Designing a minibinder against a Hypocreales reductase

The target, a Hypocreales reductase or possibly one domain of it: MPRKSTTPSFSEKDIPDLKGYVIIVTGGNSGIGYETSFQLAKRGARVYIGGRSIKRVEDAIDQMNQAHGAKLDIRFLRLDLNDLK

The starting minibinder: QNLKNEKYAVIFPDEARELLEPIKNEPENFSSSDVEIAKSYEGDVPKLYILAFALQFMHYSKVSEKYKSKYKKIIEIVKEIEAQ

Here is the predicted structure of the unmutated complex.
């Protein structure tokens, strides 16, 4: 957009470095959950992907590590939202 | 139970997306900063996910009632794991 300032109110430079943060993303087998986990881990967060299936989550982690070209700090968390409480 | 958000956050991706859709569709019902955040995601998928994270991280009280107790319980579980 050439006529306006190209600085939106929220951009990637407004996102703090997430090193030192521990973030849990539930439903790690969903497309949004996958993308959220990937982007947050790339910014330095330790990410737990919550899910019922270790195989699906670890396959997702392997895919993220391969796409990134290095090992991200992403871990499986066995989590069934219907079993909380 | 003390919900300190010093370094822990929980993101429920389906709820995070639901928070953004009304802002895009009815911007007059939201603060101008929320509207600007929602508009900025349009050309960058990572911005949408970062926006959802920022909203959850900054505004625990905006988590729907069915997620509030789960938010607290999940943090307790992870804090226990981290203490080992």
């Amino acid at each position: 957009m050439p006529r306006k300032s190209t600085t939106p109110s929220f951009s990637e430079k407004d996102i703090p470095d997430l090193k030192g943060y521990v973030i849990i993303v539930t439903g790690g087998n969903s497309g949004i959950g996958y993308e959220t986990s990937f982007q947050l881990a790339k910014r330095g967060a330790r990410v737990y992907i919550g899910g019922r299936s270790i195989k699906r989550v670890e396959d997702a982690i392997d895919q993220m590590n391969q796409a990134h070209g290095a090992k991200l700090d992403i871990r499986f968390l066995r989590l069934d939202l219907n079993d909380l409480k | 139970q003390n919900l300190k958000n010093e370094k822990y956050a929980v993101i429920f991706p389906d709820e995070a997306r639901e928070l953004l859709e009304p802002i895009k569709n009815e911007p007059e019902n939201f603060s101008s900063s929320d509207v600007e955040i929602a508009k900025s995601y349009e050309g960058d998928v990572p911005k949408l996910y970062i926006l959802a994270f920022a909203l959850q991280f900054m505004h625990y009280s905006k988590v729907s009632e069915k997620y509030k107790s789960k938010y607290k319980k999940i943090i307790e579980i992870v804090k226990e794991i981290e203490a080992q």

At the site, binder residues 7 to 11 form backbone hydrogen bonds with target Val22, Ile24 and Thr26, pairing two strands. The binder's third helix covers a largely hydrophobic surface including target Phe10, Ile32 and Leu40, while its fourth lies against target Ile24, Tyr48 and Leu84.

All structures, gains, losses and ties described here are computed rather than measured. Each trial mutates the template, the best design so far. Residues are the binder's unless marked as the target's.

1. With tyrosine in place of Phe53 and methionine in place of Phe57, is binding stronger or weaker? Neither; it is predicted to be about equal. The pose shifts, and both positions let go of a patch formed by target Leu18, Tyr21, Ile23 and Leu40. New packing by Leu48, Ile50 and Leu51 may compensate.

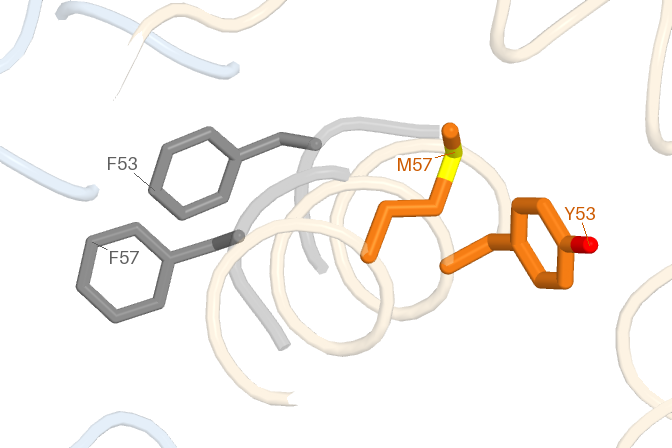
Tyrosine in place of Phe53 and methionine in place of Phe57, with the old binder overlaid on the new pose: old side chains are gray, new ones orange, and target residues, blue elsewhere, too distant to draw. These views use one predicted model apiece and draw its polar contacts as dashes; a bond that most other predictions lack is treated as absent in the text.

2. Would a variant with phenylalanine in place of Pro13, lysine in place of Ser40 and isoleucine in place of Val78 beat the template? Probably not; it is predicted to fall far short. Pro13 sits against target Ile32 and Gly33, and Val78 against target Ile24 and Tyr48. Larger side chains may crowd these spots, but no reliable pose emerges to check this.

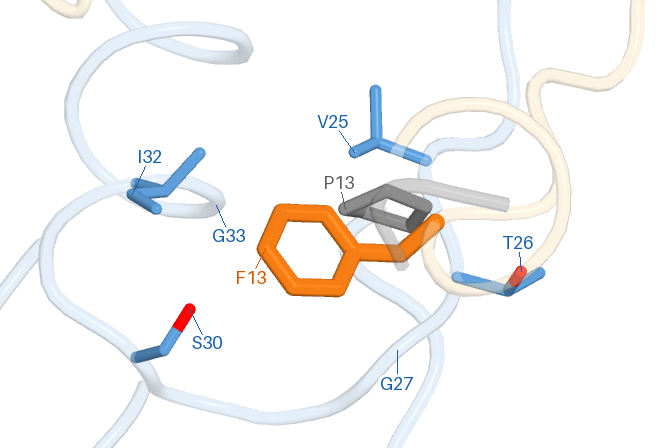
Phenylalanine in place of Pro13, near target Ile32 and Gly33.

3. Do alanine in place of Val10, leucine in place of Ile37 and lysine in place of Glu82 improve recognition? No, predicted recognition worsens sharply, and the binder cannot be placed confidently. Alanine may leave target Ile24 poorly covered, while lysine puts a positive charge where Glu82 pairs with target Arg46.

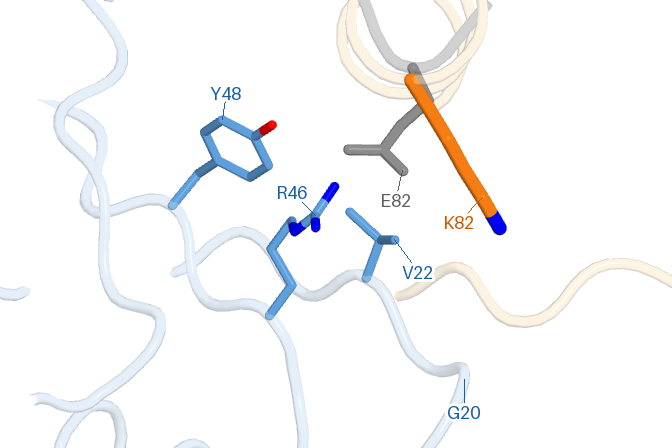
Lysine in place of Glu82, near target Arg46 and Tyr48.

4. Do arginine in place of Glu6, glutamate in place of Pro13 and methionine in place of Phe57 make the binder stick better? No, modelled binding stays roughly level. In a shifted pose, Arg6 reaches target Val22 but approaches the like charge of target Arg46. Glu13 only grazes proline's former partners, and Met57 leaves target Tyr21.

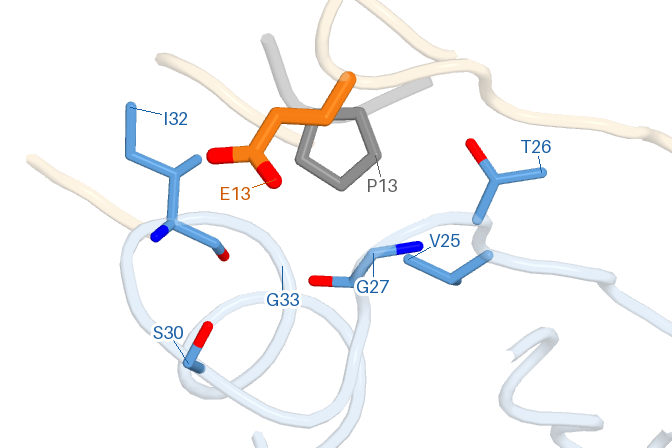
Glutamate in place of Pro13, near target Thr26, Ile32 and Gly33.

5. Suppose the binder has tryptophan in place of both Ala9 and Lys47: what happens to binding? Little change is expected. Trp9 keeps the strand's backbone bonds and adds target Tyr21 and Ile23, while Trp47 meets target Glu12, Glu35 and Gln39. However, the pose moves and Lys7, Tyr49 and Ile50 lose contacts, perhaps cancelling the gains.

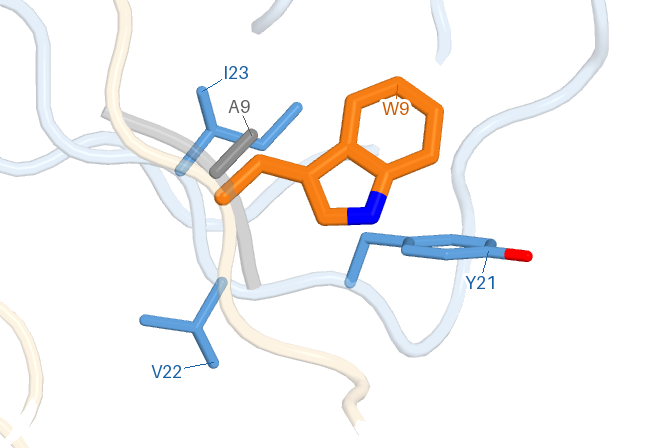
Tryptophan in place of Ala9, beside target Tyr21, Val22 and Ile23.

6. How do lysine in place of Ala54 and arginine in place of Lys70 affect affinity? There is no discernible predicted effect. Arg70 preserves the hydrogen bond to the backbone of target Leu81 but leaves target Leu84. Lys54 merely brushes target Phe10, against which alanine rests.

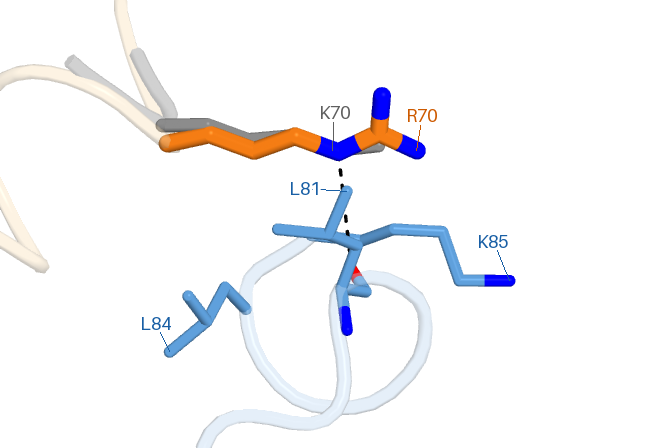
Arginine in place of Lys70, near target Leu81, Leu84 and Lys85.

7. With leucine in place of Ile37 and lysine in place of both Pro46 and Ala54, is binding stronger or weaker? Stronger, by prediction, and this becomes the template. Leu37, in the second helix, turns a glancing contact with target Phe10 into packing, Lys54 also rests on that ring, and Lys46 reaches target Glu35. Ser40 and Tyr41 now meet target Pro8, and Tyr41 hydrogen-bonds to the backbone of target Phe10. Better coverage of this loop may explain the gain, though no mutation is isolated.

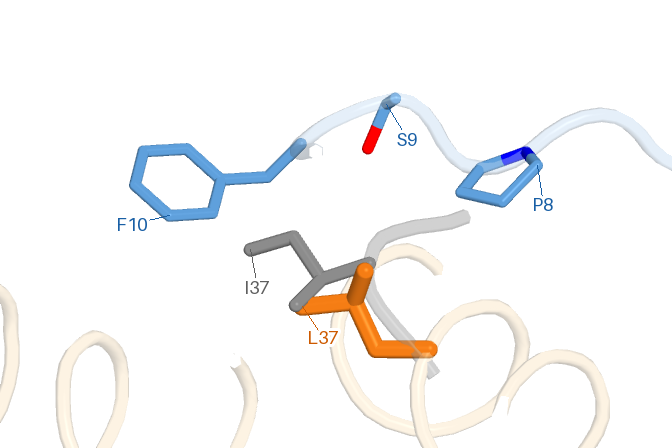
Leucine in place of Ile37, beside target Pro8, Ser9 and Phe10.

8. Would a variant with phenylalanine in place of Leu37 and leucine in place of both Ala52 and Glu82 beat the template? Probably not; it is predicted to fall short. Phe37 loses target Phe10, and the nearby Ser40 and Tyr41 contacts go too. Leu82 trades a salt bridge to target Arg46 and a hydrogen bond to target Tyr48 for packing against target Val22. Either loss could matter, and Leu52 adds little contact.

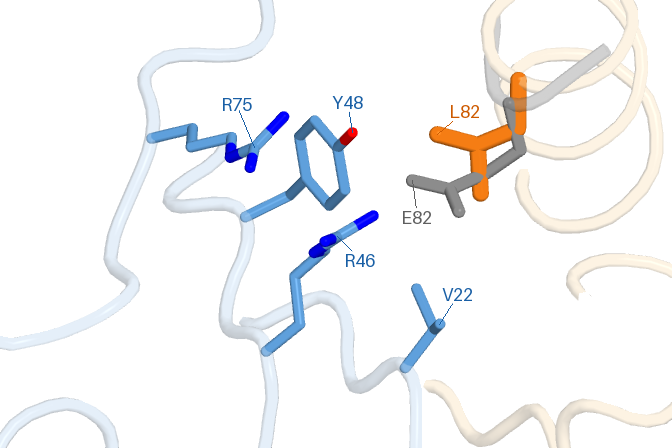
Leucine in place of Glu82, near target Val22, Arg46 and Tyr48.

9. Do phenylalanine in place of Tyr49 and leucine in place of Ala52 improve recognition? No, computed recognition worsens. Without its hydroxyl, the ring exchanges target Glu35 for target Leu40, while Leu52 reaches target Ile32. Lys46 gains a salt bridge, but Arg17, Leu37 and Ser40 lose contacts, suggesting that the neighboring helices are disturbed.

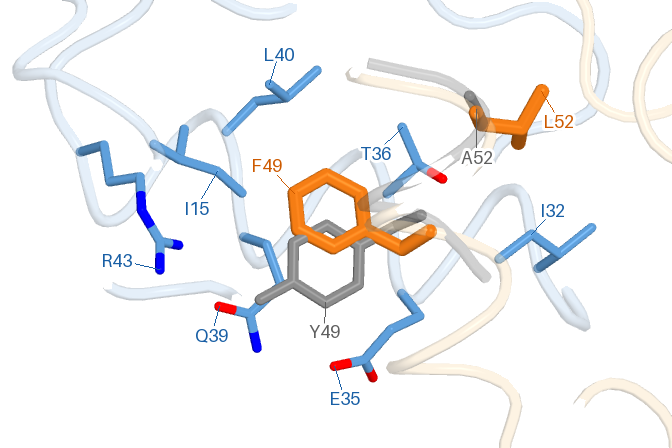
Phenylalanine in place of Tyr49 and leucine in place of Ala52, near target Ile32, Glu35, Thr36 and Leu40.

10. Do glycine in place of Leu48 and leucine in place of Ile75 make the binder stick better? No, predicted binding is worse. Glycine gives up most of the contact with target Ile32 and may loosen the third helix, while Leu75 only skims target Ile24. Arg17, Leu37 and Ser40 again lose contacts.

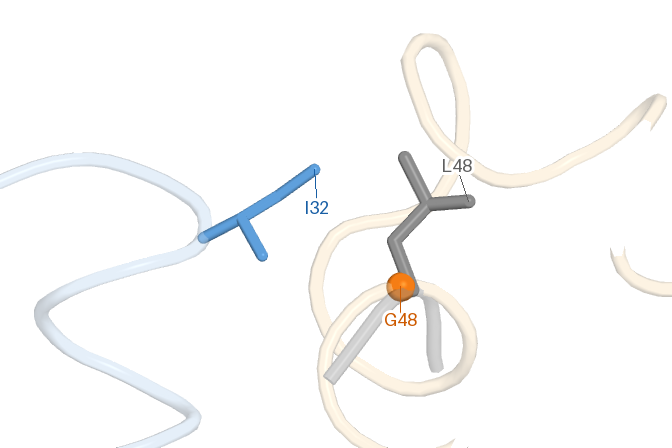
Glycine in place of Leu48, beside target Ile32.

11. Suppose the binder has arginine in place of Lys7 and phenylalanine in place of Glu82: what happens to binding? It is expected to weaken greatly. Arg7 adds a backbone hydrogen bond to target Gly20, but Phe82 cannot make glutamate's polar bonds. It still touches target Tyr48 while Val78 and Ile81 come away from that ring, so the fourth helix may be poorly seated.

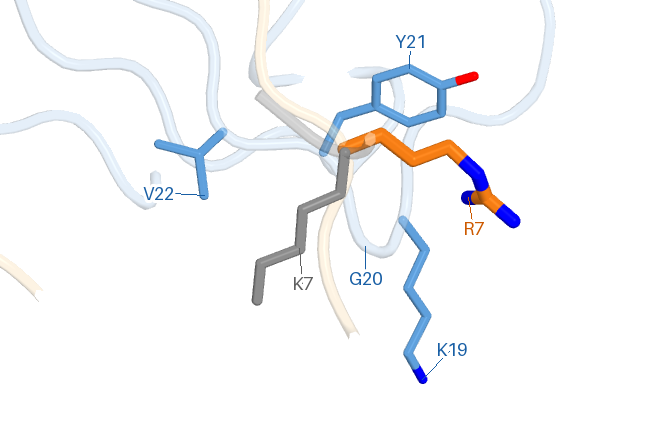
Arginine in place of Lys7, beside target Gly20, Tyr21 and Val22.

12. How do valine in place of Ala16 and glutamate in place of Ser33 affect affinity? Predicted affinity increases, and both mutations join the template. Neither new side chain holds the target, and serine's faint contact with target Ser9 disappears. Pro13 gains packing against target Thr26, but the contacts do not clearly explain the improvement.

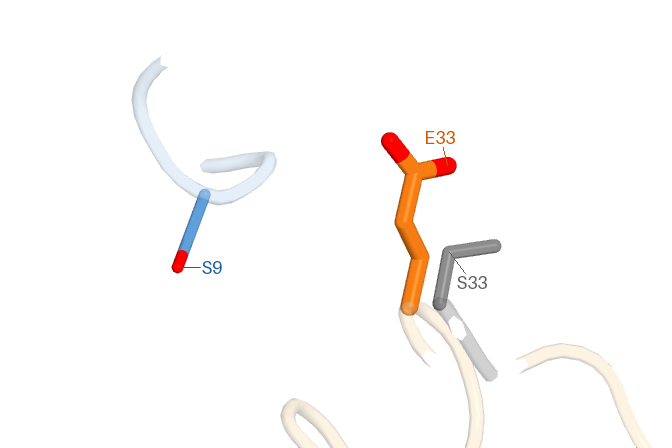
Glutamate in place of Ser33, near target Ser9.

13. With methionine in place of Arg17 and tyrosine in place of Lys70, is binding stronger or weaker? Weaker, as modelled. Met17 still meets target Ile32, and Tyr70 still covers target Leu81 and Leu84, but lysine's hydrogen bond to the target backbone is gone. That may contribute, as may losing Leu37's packing and Lys47's salt bridge to target Glu12.

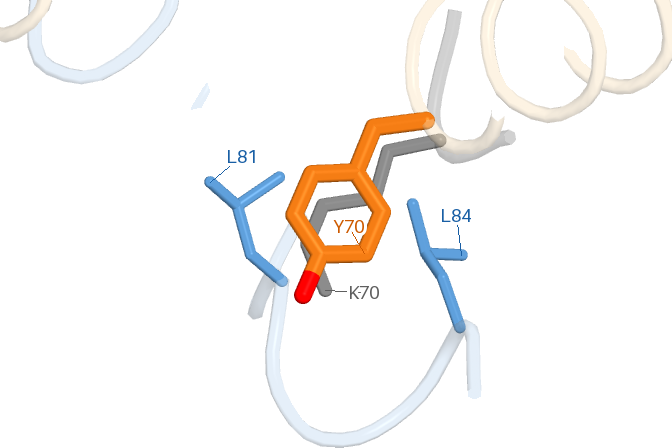
Tyrosine in place of Lys70, beside target Leu81 and Leu84.

14. Would a variant with asparagine in place of Glu36 and glycine in place of Leu48 beat the template? Probably not; weaker binding is predicted. Asn36 drops the hydrogen bond to target Ser9, and glycine again leaves target Ile32 less covered. Either could be responsible.

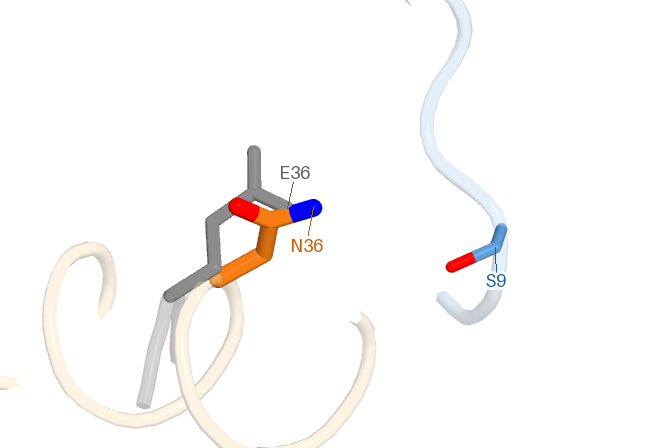
Asparagine in place of Glu36, near target Ser9.

15. Do arginine in place of Glu6, methionine in place of Gln56 and glutamate in place of Ser69 improve recognition? No, predicted recognition declines. Met56 gains target Ile23, Glu69 makes no lasting contact, and Arg6 again reaches target Val22 near target Arg46. Since trial 4 tolerates that charge pairing, the contacts lost by Pro13, Glu36 and Lys47 may matter more.

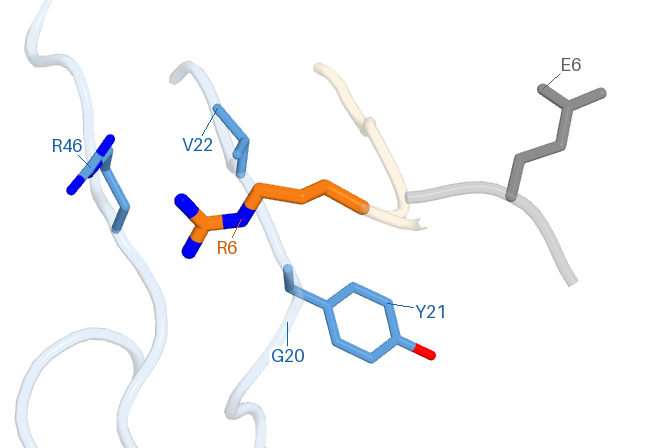
Arginine in place of Glu6, near target Val22 and Arg46, with the old binder overlaid on the new pose.

16. Do arginine in place of Ile50 and methionine in place of Phe53 make the binder stick better? No, computed binding is far worse. Both still touch target Phe10, but Arg50 loses target Ser11 and Glu12, and Met53 loses target Pro16 and Leu18. A charge and a flexible chain probably fit this loop less snugly, and Glu36, Leu37 and Lys47 also lose their holds.

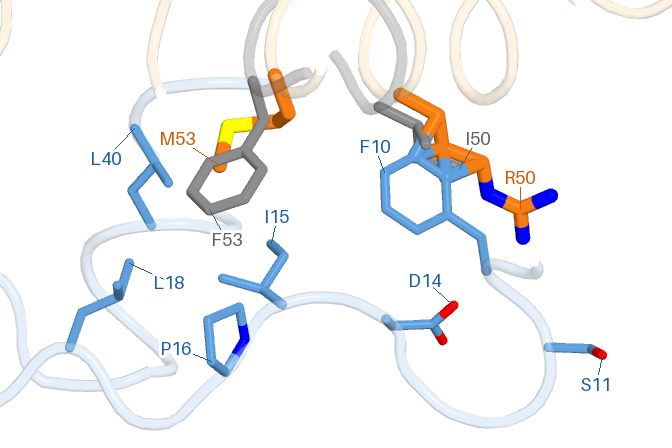
Arginine in place of Ile50 and methionine in place of Phe53, near target Phe10, Ile15, Pro16 and Leu18.

17. Suppose the binder has glutamine in place of Tyr41 and methionine in place of Phe57: what happens to binding? A large drop is predicted. Gln41 loses a light touch on target Phe10, and Met57 keeps target Tyr21 but releases target Leu18 and Ile23. The pose shifts, and the Glu36 and Lys47 bonds break. Trials 1 and 4 tolerate Met57, so Gln41 may be responsible, or Phe57 may matter more in this template.

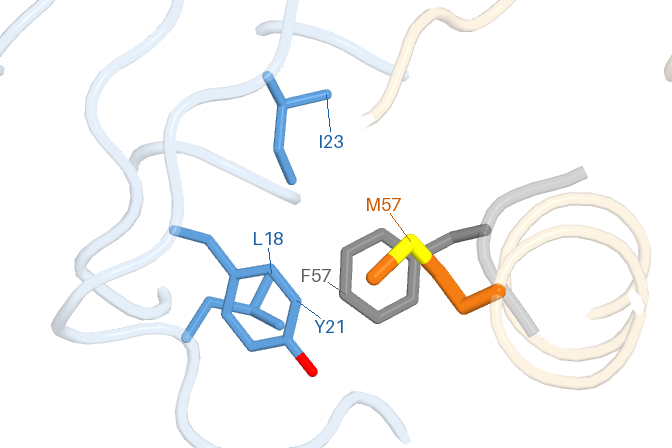
Methionine in place of Phe57, beside target Leu18, Tyr21 and Ile23.

The best design comes from trial 12 and is predicted to bind far better than the start, with a confidently modelled interface. It carries Val16, Glu33, Leu37, Lys46 and Lys54.

Its sequence: QNLKNEKYAVIFPDEVRELLEPIKNEPENFSSEDVELAKSYEGDVKKLYILAFKLQFMHYSKVSEKYKSKYKKIIEIVKEIEAQ

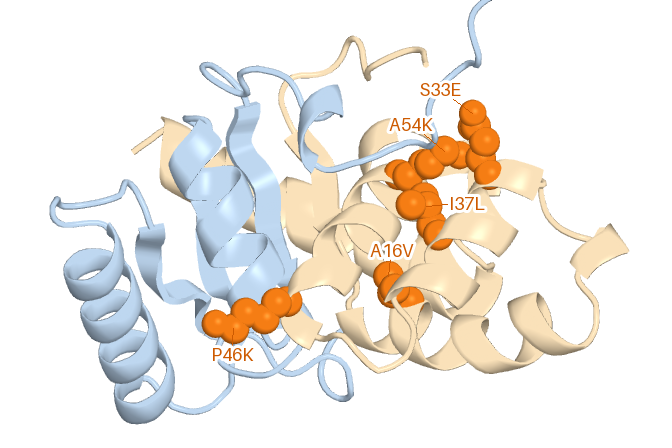
The final complex, with the target pale blue, the binder pale orange and side chains that differ from the start as orange spheres.

The predictions favor a binder that pairs residues 7 to 11 with the target's strand and packs hydrophobic side chains around it. They favor Leu37 and Ile50 against target Phe10, Leu48 against target Ile32, aromatic rings at 49, 53 and 57, and aliphatic Ile74 and Val78 over target Ile24. The favored polar links join Glu36 to target Ser9, Lys47 to target Glu12, Lys70 to the backbone of target Leu81, and Glu82 to target Arg46 and Tyr48. Val16 and Glu33 are favored as a pair despite making no lasting contact.

Because the mutations come in groups, the cautions are tentative: avoid replacing Glu82, putting glycine at 48 or leucine at 52, or combining arginine at 50 with methionine at 53.